# Reading a nanobody interface on holo-[acyl-carrier-protein] synthase

The starting design is a nanobody modelled against a largely helical patch of holo-[acyl-carrier-protein] synthase from Gordonia. All the structures and binding outcomes here come from computation, and none has been measured.

Target sequence: MRISVGCDLIDVADVAESIDTFGDRYLHRVYTEQEVAACEGSAFAERLAARFAAKEAVIKALGMVDVPTPLREIEVVSRAGVPSVVLSGGVARWADACGWSGSSVSLSHTGSQAMAVVMGFVRE

Starting nanobody: EVQLVESGGGLVQAGGSLRLSCVASGISLSRKMRAWYRQPPGNERDWVATISRLMIFYADSVKGRFTVSRDNAKNTLYLQMNSLEPEDTATYYCWDKASEIWGQGTLVTVSS

Numbering runs sequentially along each chain, without an antibody scheme. CDR2 makes most of the contacts. Its L54, M55 and F57 cover target D14, V15, F22, R25, Y26, R29, V30 and F52. Binder I56 forms a backbone hydrogen bond with target R29, and R53 forms a salt bridge with target D8. Binder W47 and T50 also meet target F22, while M33 in CDR1 and K97 in CDR3 rest on target E17.

Each round is compared with the baseline, the best design so far. All substitutions are in the binder.

## 1. M33Y and T50M

What happens with M33Y in CDR1 and T50M in CDR2? Predicted binding is much weaker. The old side chains lie against target E17 and F22, respectively, but the variant has no reliable pose. Both replacements are larger, so crowding is plausible, though neither can be singled out.

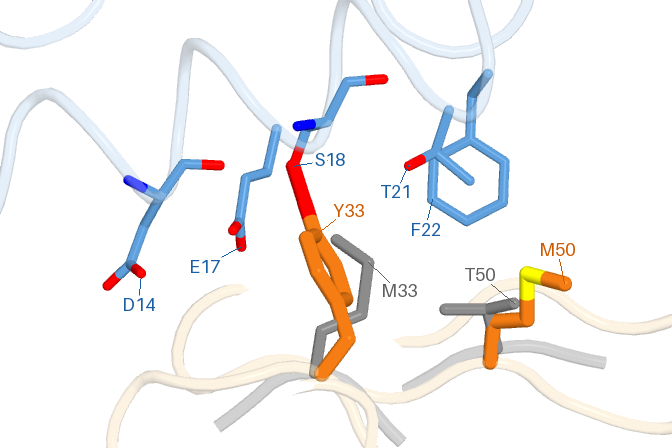
M33Y and T50M near target E17, T21 and F22, with old side chains in gray, new ones in orange and target residues in blue. In every panel, a dashed line is a polar contact in that particular model; a bond that most other predictions lack is treated as absent in the text.

## 2. F57Y

How does F57Y in CDR2 fare? The predicted effect is neutral, and the baseline stays. Y57 keeps target F22, R25 and Y26 but lets go of R29, while binder R53 gains contact with target D14. The shared ring probably does the work, with no net benefit from the hydroxyl.

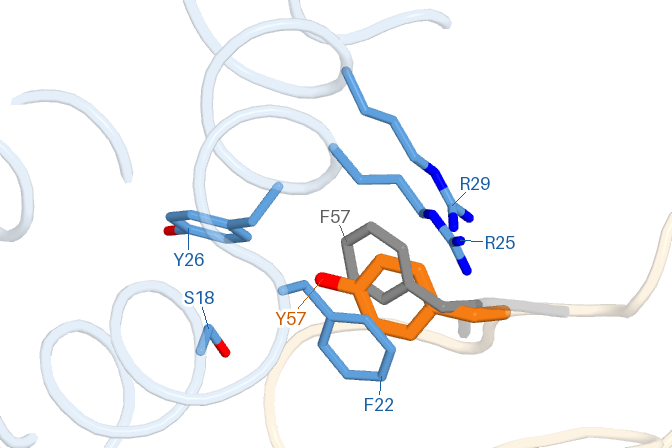
F57Y beside target F22, R25, Y26 and R29.

## 3. M55I

What does M55I do in CDR2? It comes out far ahead in the prediction and becomes the baseline. M55 lies against target Y26, R29 and V30, whereas I55 settles on F22 and Y26. A branched, less flexible hydrophobic side chain may fit these two rings more snugly.

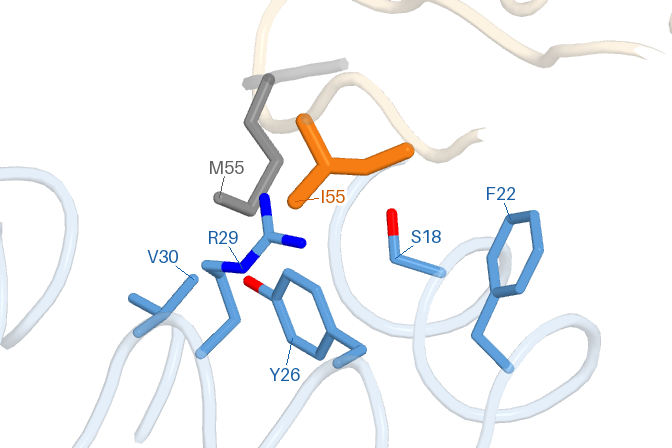
M55I among target F22, Y26, R29 and V30.

## 4. K32H and R53K

What follows from K32H in CDR1 with R53K in CDR2? The pair is expected to reduce affinity sharply. Neither residue at 32 makes a lasting contact. Position 53 trades target D8 and I10 for a salt bridge to D11 and packing on D14. Binder L54 loses target Y26 and binder I55 loses target F22, so poorer hydrophobic packing may be the cost.

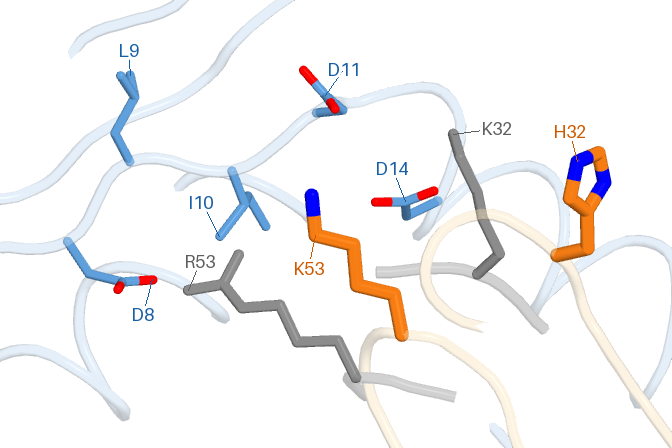
R53K and K32H, with target D8, I10, D11 and D14.

## 5. S30G and K32H

How do the CDR1 substitutions S30G and K32H compare with the baseline? They come out far behind in the prediction. Neither position holds the target steadily before or after, so contacts do not explain the result. Glycine could loosen the loop, but its effect is not isolated.

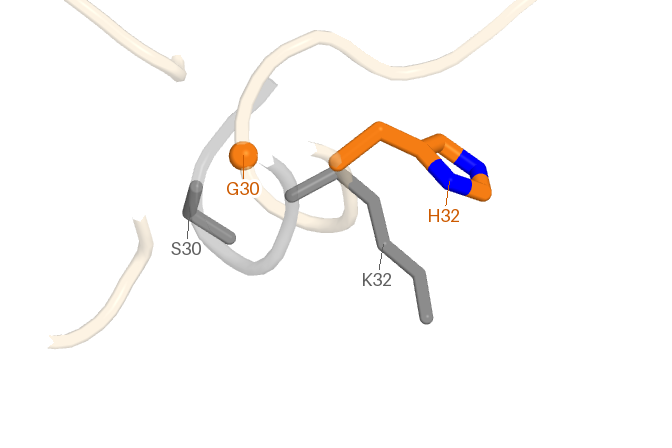
K32H and S30G, with no target residue close enough to draw.

## 6. M33V and Y58S

What is the effect of M33V in CDR1 with Y58S in CDR2? Predicted binding is weaker. V33 keeps target E17 and T21 but loses F22, and position 58 gives up its backbone hydrogen bond to target R25. Binder W47 and K97 lose contacts too. Binder S52 gains a hydrogen bond to target S18 and packing on F22, but the gains apparently fall short of the losses.

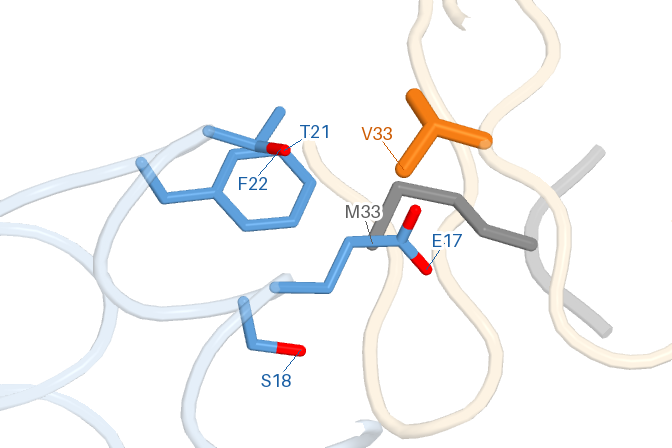
M33V beside target E17, S18, T21 and F22.

## 7. I56V and F57R

Where do I56V and F57R in CDR2 leave the design? The predicted effect is strongly negative. V56 lacks the backbone hydrogen bond to target R29. R57 still meets target F22 and R25 but loses Y26 and R29, and it puts a positive charge beside R25. Repulsion and the missing ring probably contribute, outweighing a new salt bridge from binder K32 to target D11.

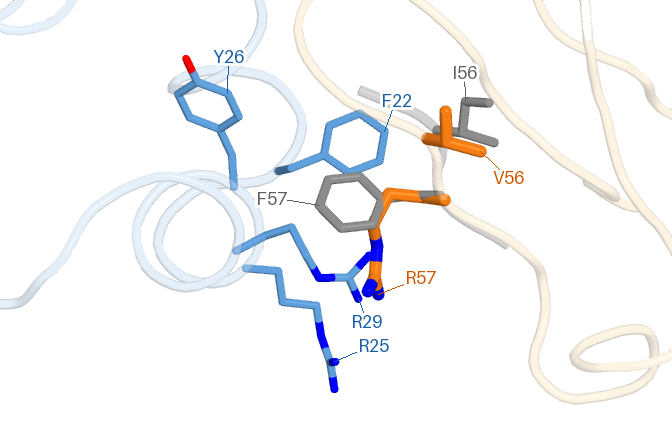
F57R and I56V near target F22, R25, Y26 and R29.

## 8. L54Y

What does L54Y in CDR2 change? Predicted binding is far weaker. L54 nestles among target D14, V15, Y26 and F52, and Y54 abandons all four for E56. Binder M33 also loses target T21, and binder I55 loses target F22. The mostly hydrophobic pocket seems unable to accommodate the longer, polar-tipped ring.

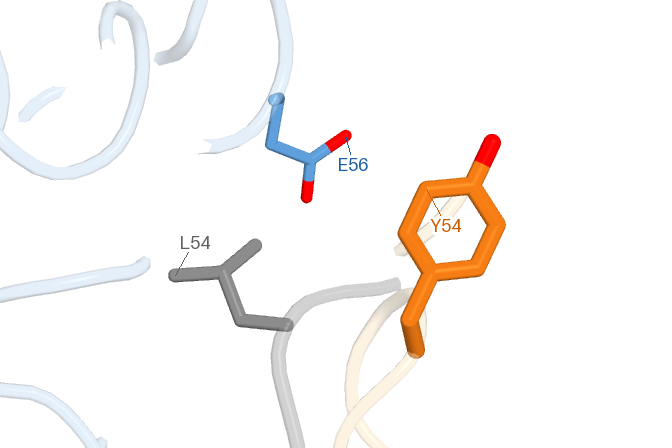
L54Y and target E56, with the old binder overlaid on the new pose.

## 9. L54D and F57P

How does CDR2 respond to L54D with F57P? This variant falls far behind in the prediction, and no dependable pose emerges. Aspartate would bring negative charge into the leucine's pocket beside target D14. Proline would remove the ring lying on target F22 and Y26 and constrain the backbone. Either could be responsible.

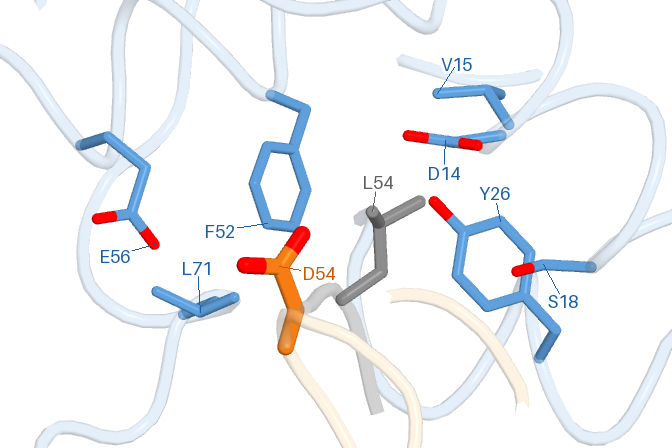
L54D overlaid on the earlier design's pose, near target D14, V15, Y26 and F52.

## 10. K32H and M33V

What comes of pairing K32H with M33V in CDR1? The pair is expected to enhance affinity and joins M55I in the baseline. H32 now grazes target E17, while V33 keeps E17 and T21 and releases F22. Binder S52 gains a hydrogen bond to target S18 and packing on F22, and binder R53 reaches target D14. Binder W47, Y58 and K97 lose contacts.

The smaller valine may let CDR2 settle differently, as round 6 also suggests. Both substitutions have appeared in losing pairs, so their value seems to depend on their partners.

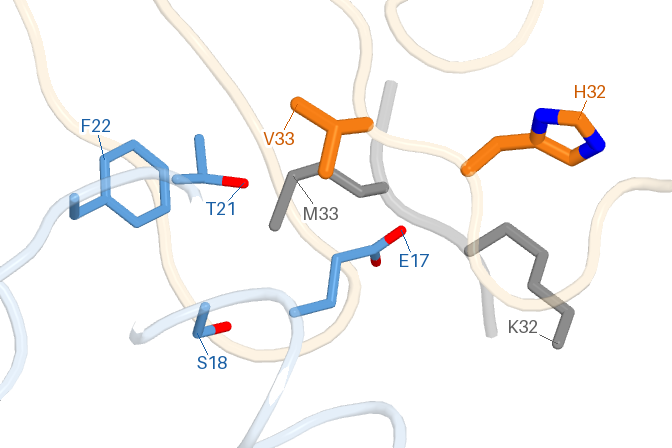
M33V and K32H near target E17, S18, T21 and F22.

## 11. R31L and S52N

What results from R31L in CDR1 and S52N in CDR2? The predicted effect is heavily negative, with no trustworthy pose. In the baseline, R31 only brushes target E17, while S52 bonds to target S18 and lies against F22. Asparagine may be too large there, though losing a positive charge near E17 could also matter.

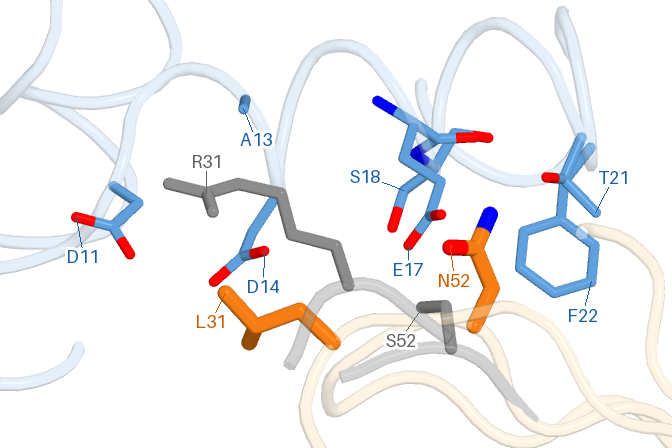
S52N and R31L overlaid on the earlier design's pose, near target E17, S18 and F22.

## 12. R31K and R53K

How do R31K in CDR1 and R53K in CDR2 perform? Predicted binding is stronger, and both enter the baseline. K31 still skims target E17, and K53 preserves the packing and salt bridge with target D14. The new contact is a hydrogen bond from binder H32 to target E17. The lysines may help CDR1 settle while keeping charges suited to this acidic stretch. R53K was part of a losing pair in round 4, so context appears important.

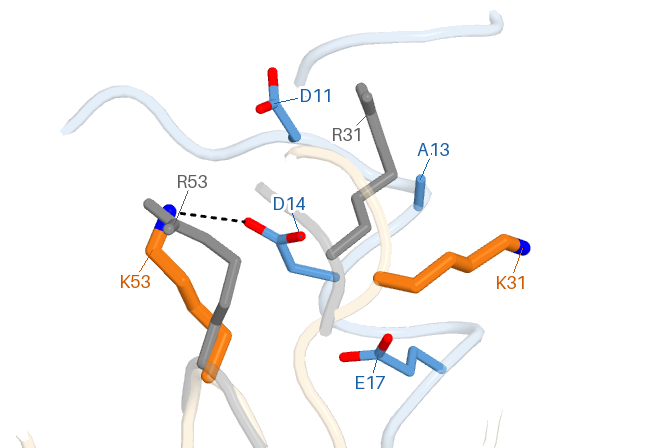
R53K and R31K near target D11, D14 and E17.

## 13. V33L and Y58R

What do V33L in CDR1 and Y58R in CDR2 bring? They are expected to reduce affinity greatly, and the pose becomes uncertain. In the baseline, V33 rests on target E17 and T21, and Y58 lightly touches target R25. Leucine might crowd the helix, or arginine might repel R25.

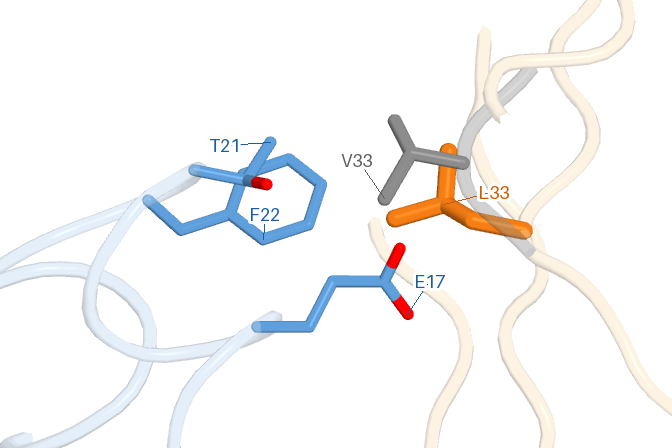
V33L beside target E17, T21 and F22.

## 14. S30I and K31L

What happens when CDR1 takes S30I and K31L? The design comes out behind in the prediction. Both positions lose their faint contact with target E17, and binder H32 loses its backbone hydrogen bond to that residue. Hydrophobic side chains seem poorly suited to this acidic edge.

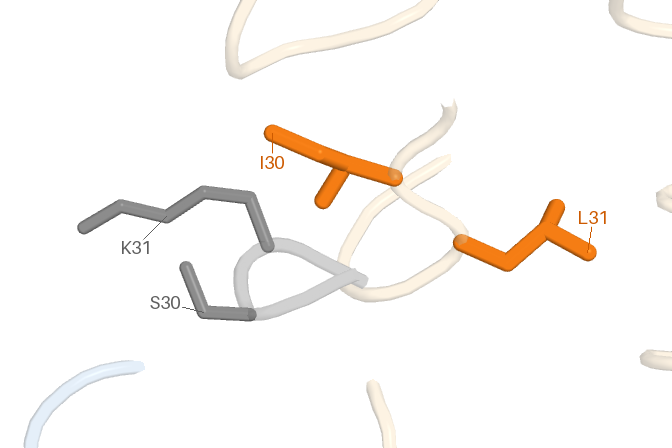
S30I and K31L, with the old binder overlaid on the new pose and no target residue close enough to draw.

## 15. V33M and Y58W

How does V33M in CDR1 work with Y58W in CDR2? Predicted binding is much weaker. The restored M33 adds target S18 and F22 to E17 and T21, while position 58 shifts its light touch from target R25 to R29. Binder W47 and K97 gain packing, but the hydrogen bonds from binder H32 to target E17 and from binder S52 to target S18 vanish. The extra packing apparently cannot replace them.

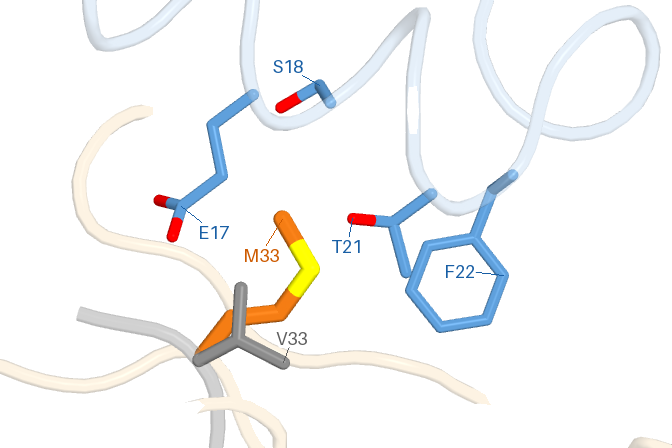
V33M beside target E17, S18, T21 and F22.

## 16. V33K and F57W

What is the outcome of V33K in CDR1 with F57W in CDR2? The predicted effect is strongly negative, and the variant finds no convincing pose. Lysine replaces a compact contact with target E17 and T21, and tryptophan enlarges the ring lying on target F22, R25, Y26 and R29. Either may fit poorly.

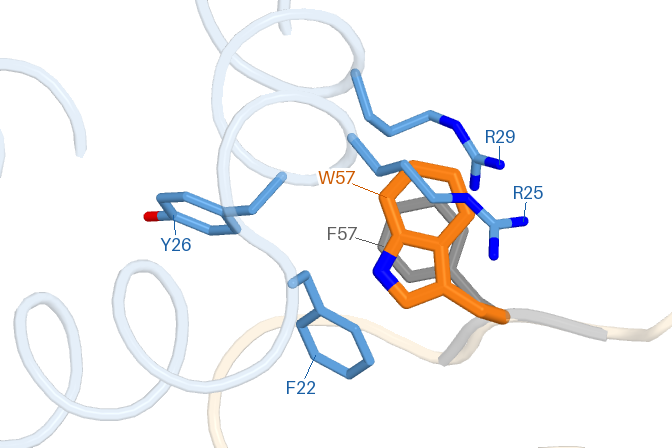
F57W overlaid on the earlier design's pose, near target F22, R25, Y26 and R29.

## 17. E100N

What does E100N do in CDR3? Predicted binding is essentially unchanged, so the baseline stands. Neither side chain keeps contact with the target, which probably explains why removing the charge matters so little.

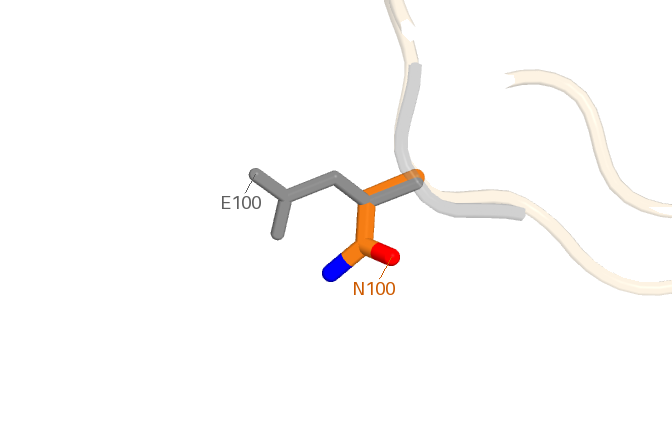
E100N, with no target residue close enough to draw.

## 18. S52A

How does S52A in CDR2 turn out? It is expected to reduce affinity markedly. A52 still lies against target F22 but cannot hydrogen-bond to S18. Binder H32 also loses its bonds to target E17, binder L54 leaves target Y26, and binder K63 approaches the like-charged target R29. The serine hydroxyl appears to position the wider interface.

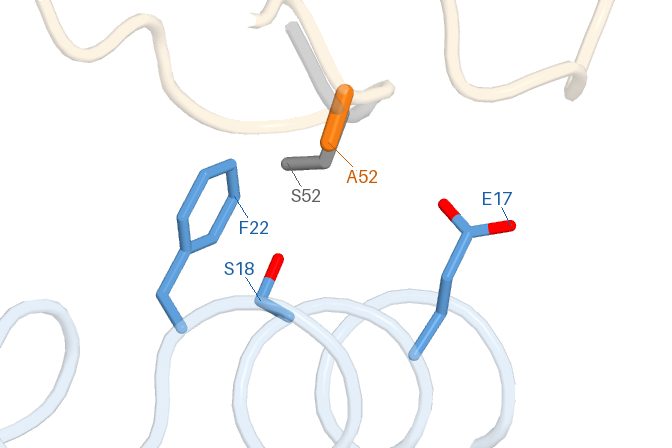
S52A beside target E17, S18 and F22.

## 19. I51L

What follows from I51L in CDR2? It comes out behind in the prediction. I51 only grazes target F22, and L51 has no persistent contact. Binder H32 loses both hydrogen bonds to target E17, suggesting that position 51 helps support the arrangement of the loops.

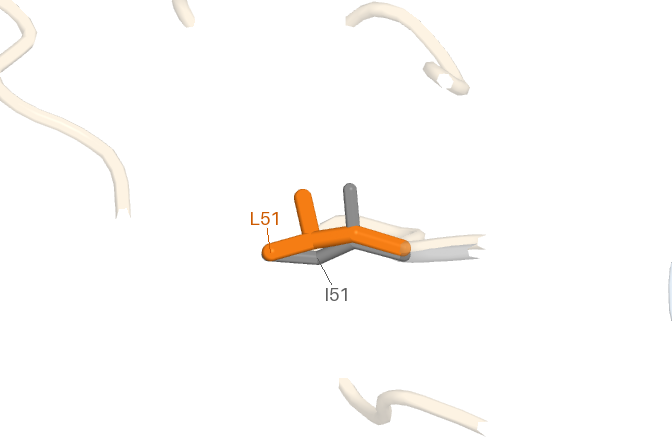
I51L, with no target residue close enough to draw.

## The best design and what the target favors

The best design is the baseline from round 12, carrying R31K, K32H, M33V, R53K and M55I. Its predicted binding is far stronger than that of the start, and its interface is modelled with confidence.

Final nanobody: EVQLVESGGGLVQAGGSLRLSCVASGISLSKHVRAWYRQPPGNERDWVATISKLIIFYADSVKGRFTVSRDNAKNTLYLQMNSLEPEDTATYYCWDKASEIWGQGTLVTVSS

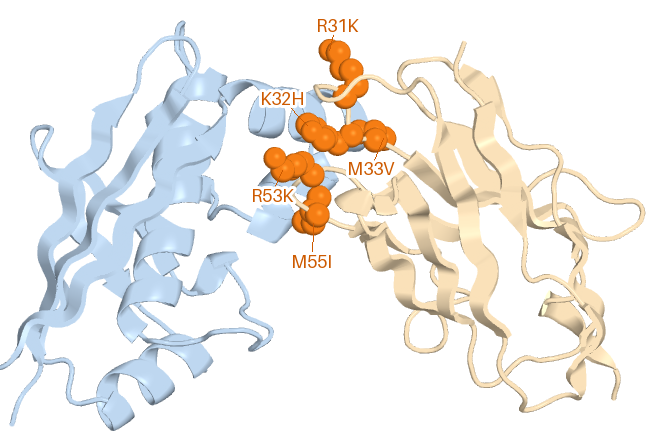
The whole final complex, with the target in pale blue, the binder in pale orange and side chains that differ from the start as orange spheres.

The predictions favor a hydrophobic CDR2 core. Binder L54 fills the pocket formed by target I10, D14, V15, Y26 and F52. Binder I55, the only gain traced to a single substitution, covers target F22, Y26 and R29. Position 57 lies on those same residues and R25, and suits phenylalanine or tyrosine.

Around this core, the predictions favor well-placed polar groups. Binder S52 bonds to target S18, binder H32 to target E17, and binder K53 pairs with target D14. Binder K97 forms a salt bridge with target D20 and a hydrogen bond with T21. Compact V33, alongside H32, suits the surface of target E17 and T21.

The clearest changes to avoid are tyrosine at binder position 54, alanine at 52 and leucine at 51. With less certainty, since they were tried only in pairs, the predictions also disfavor added bulk at 33, hydrophobic residues at 30 and 31, and positive charge facing target R25.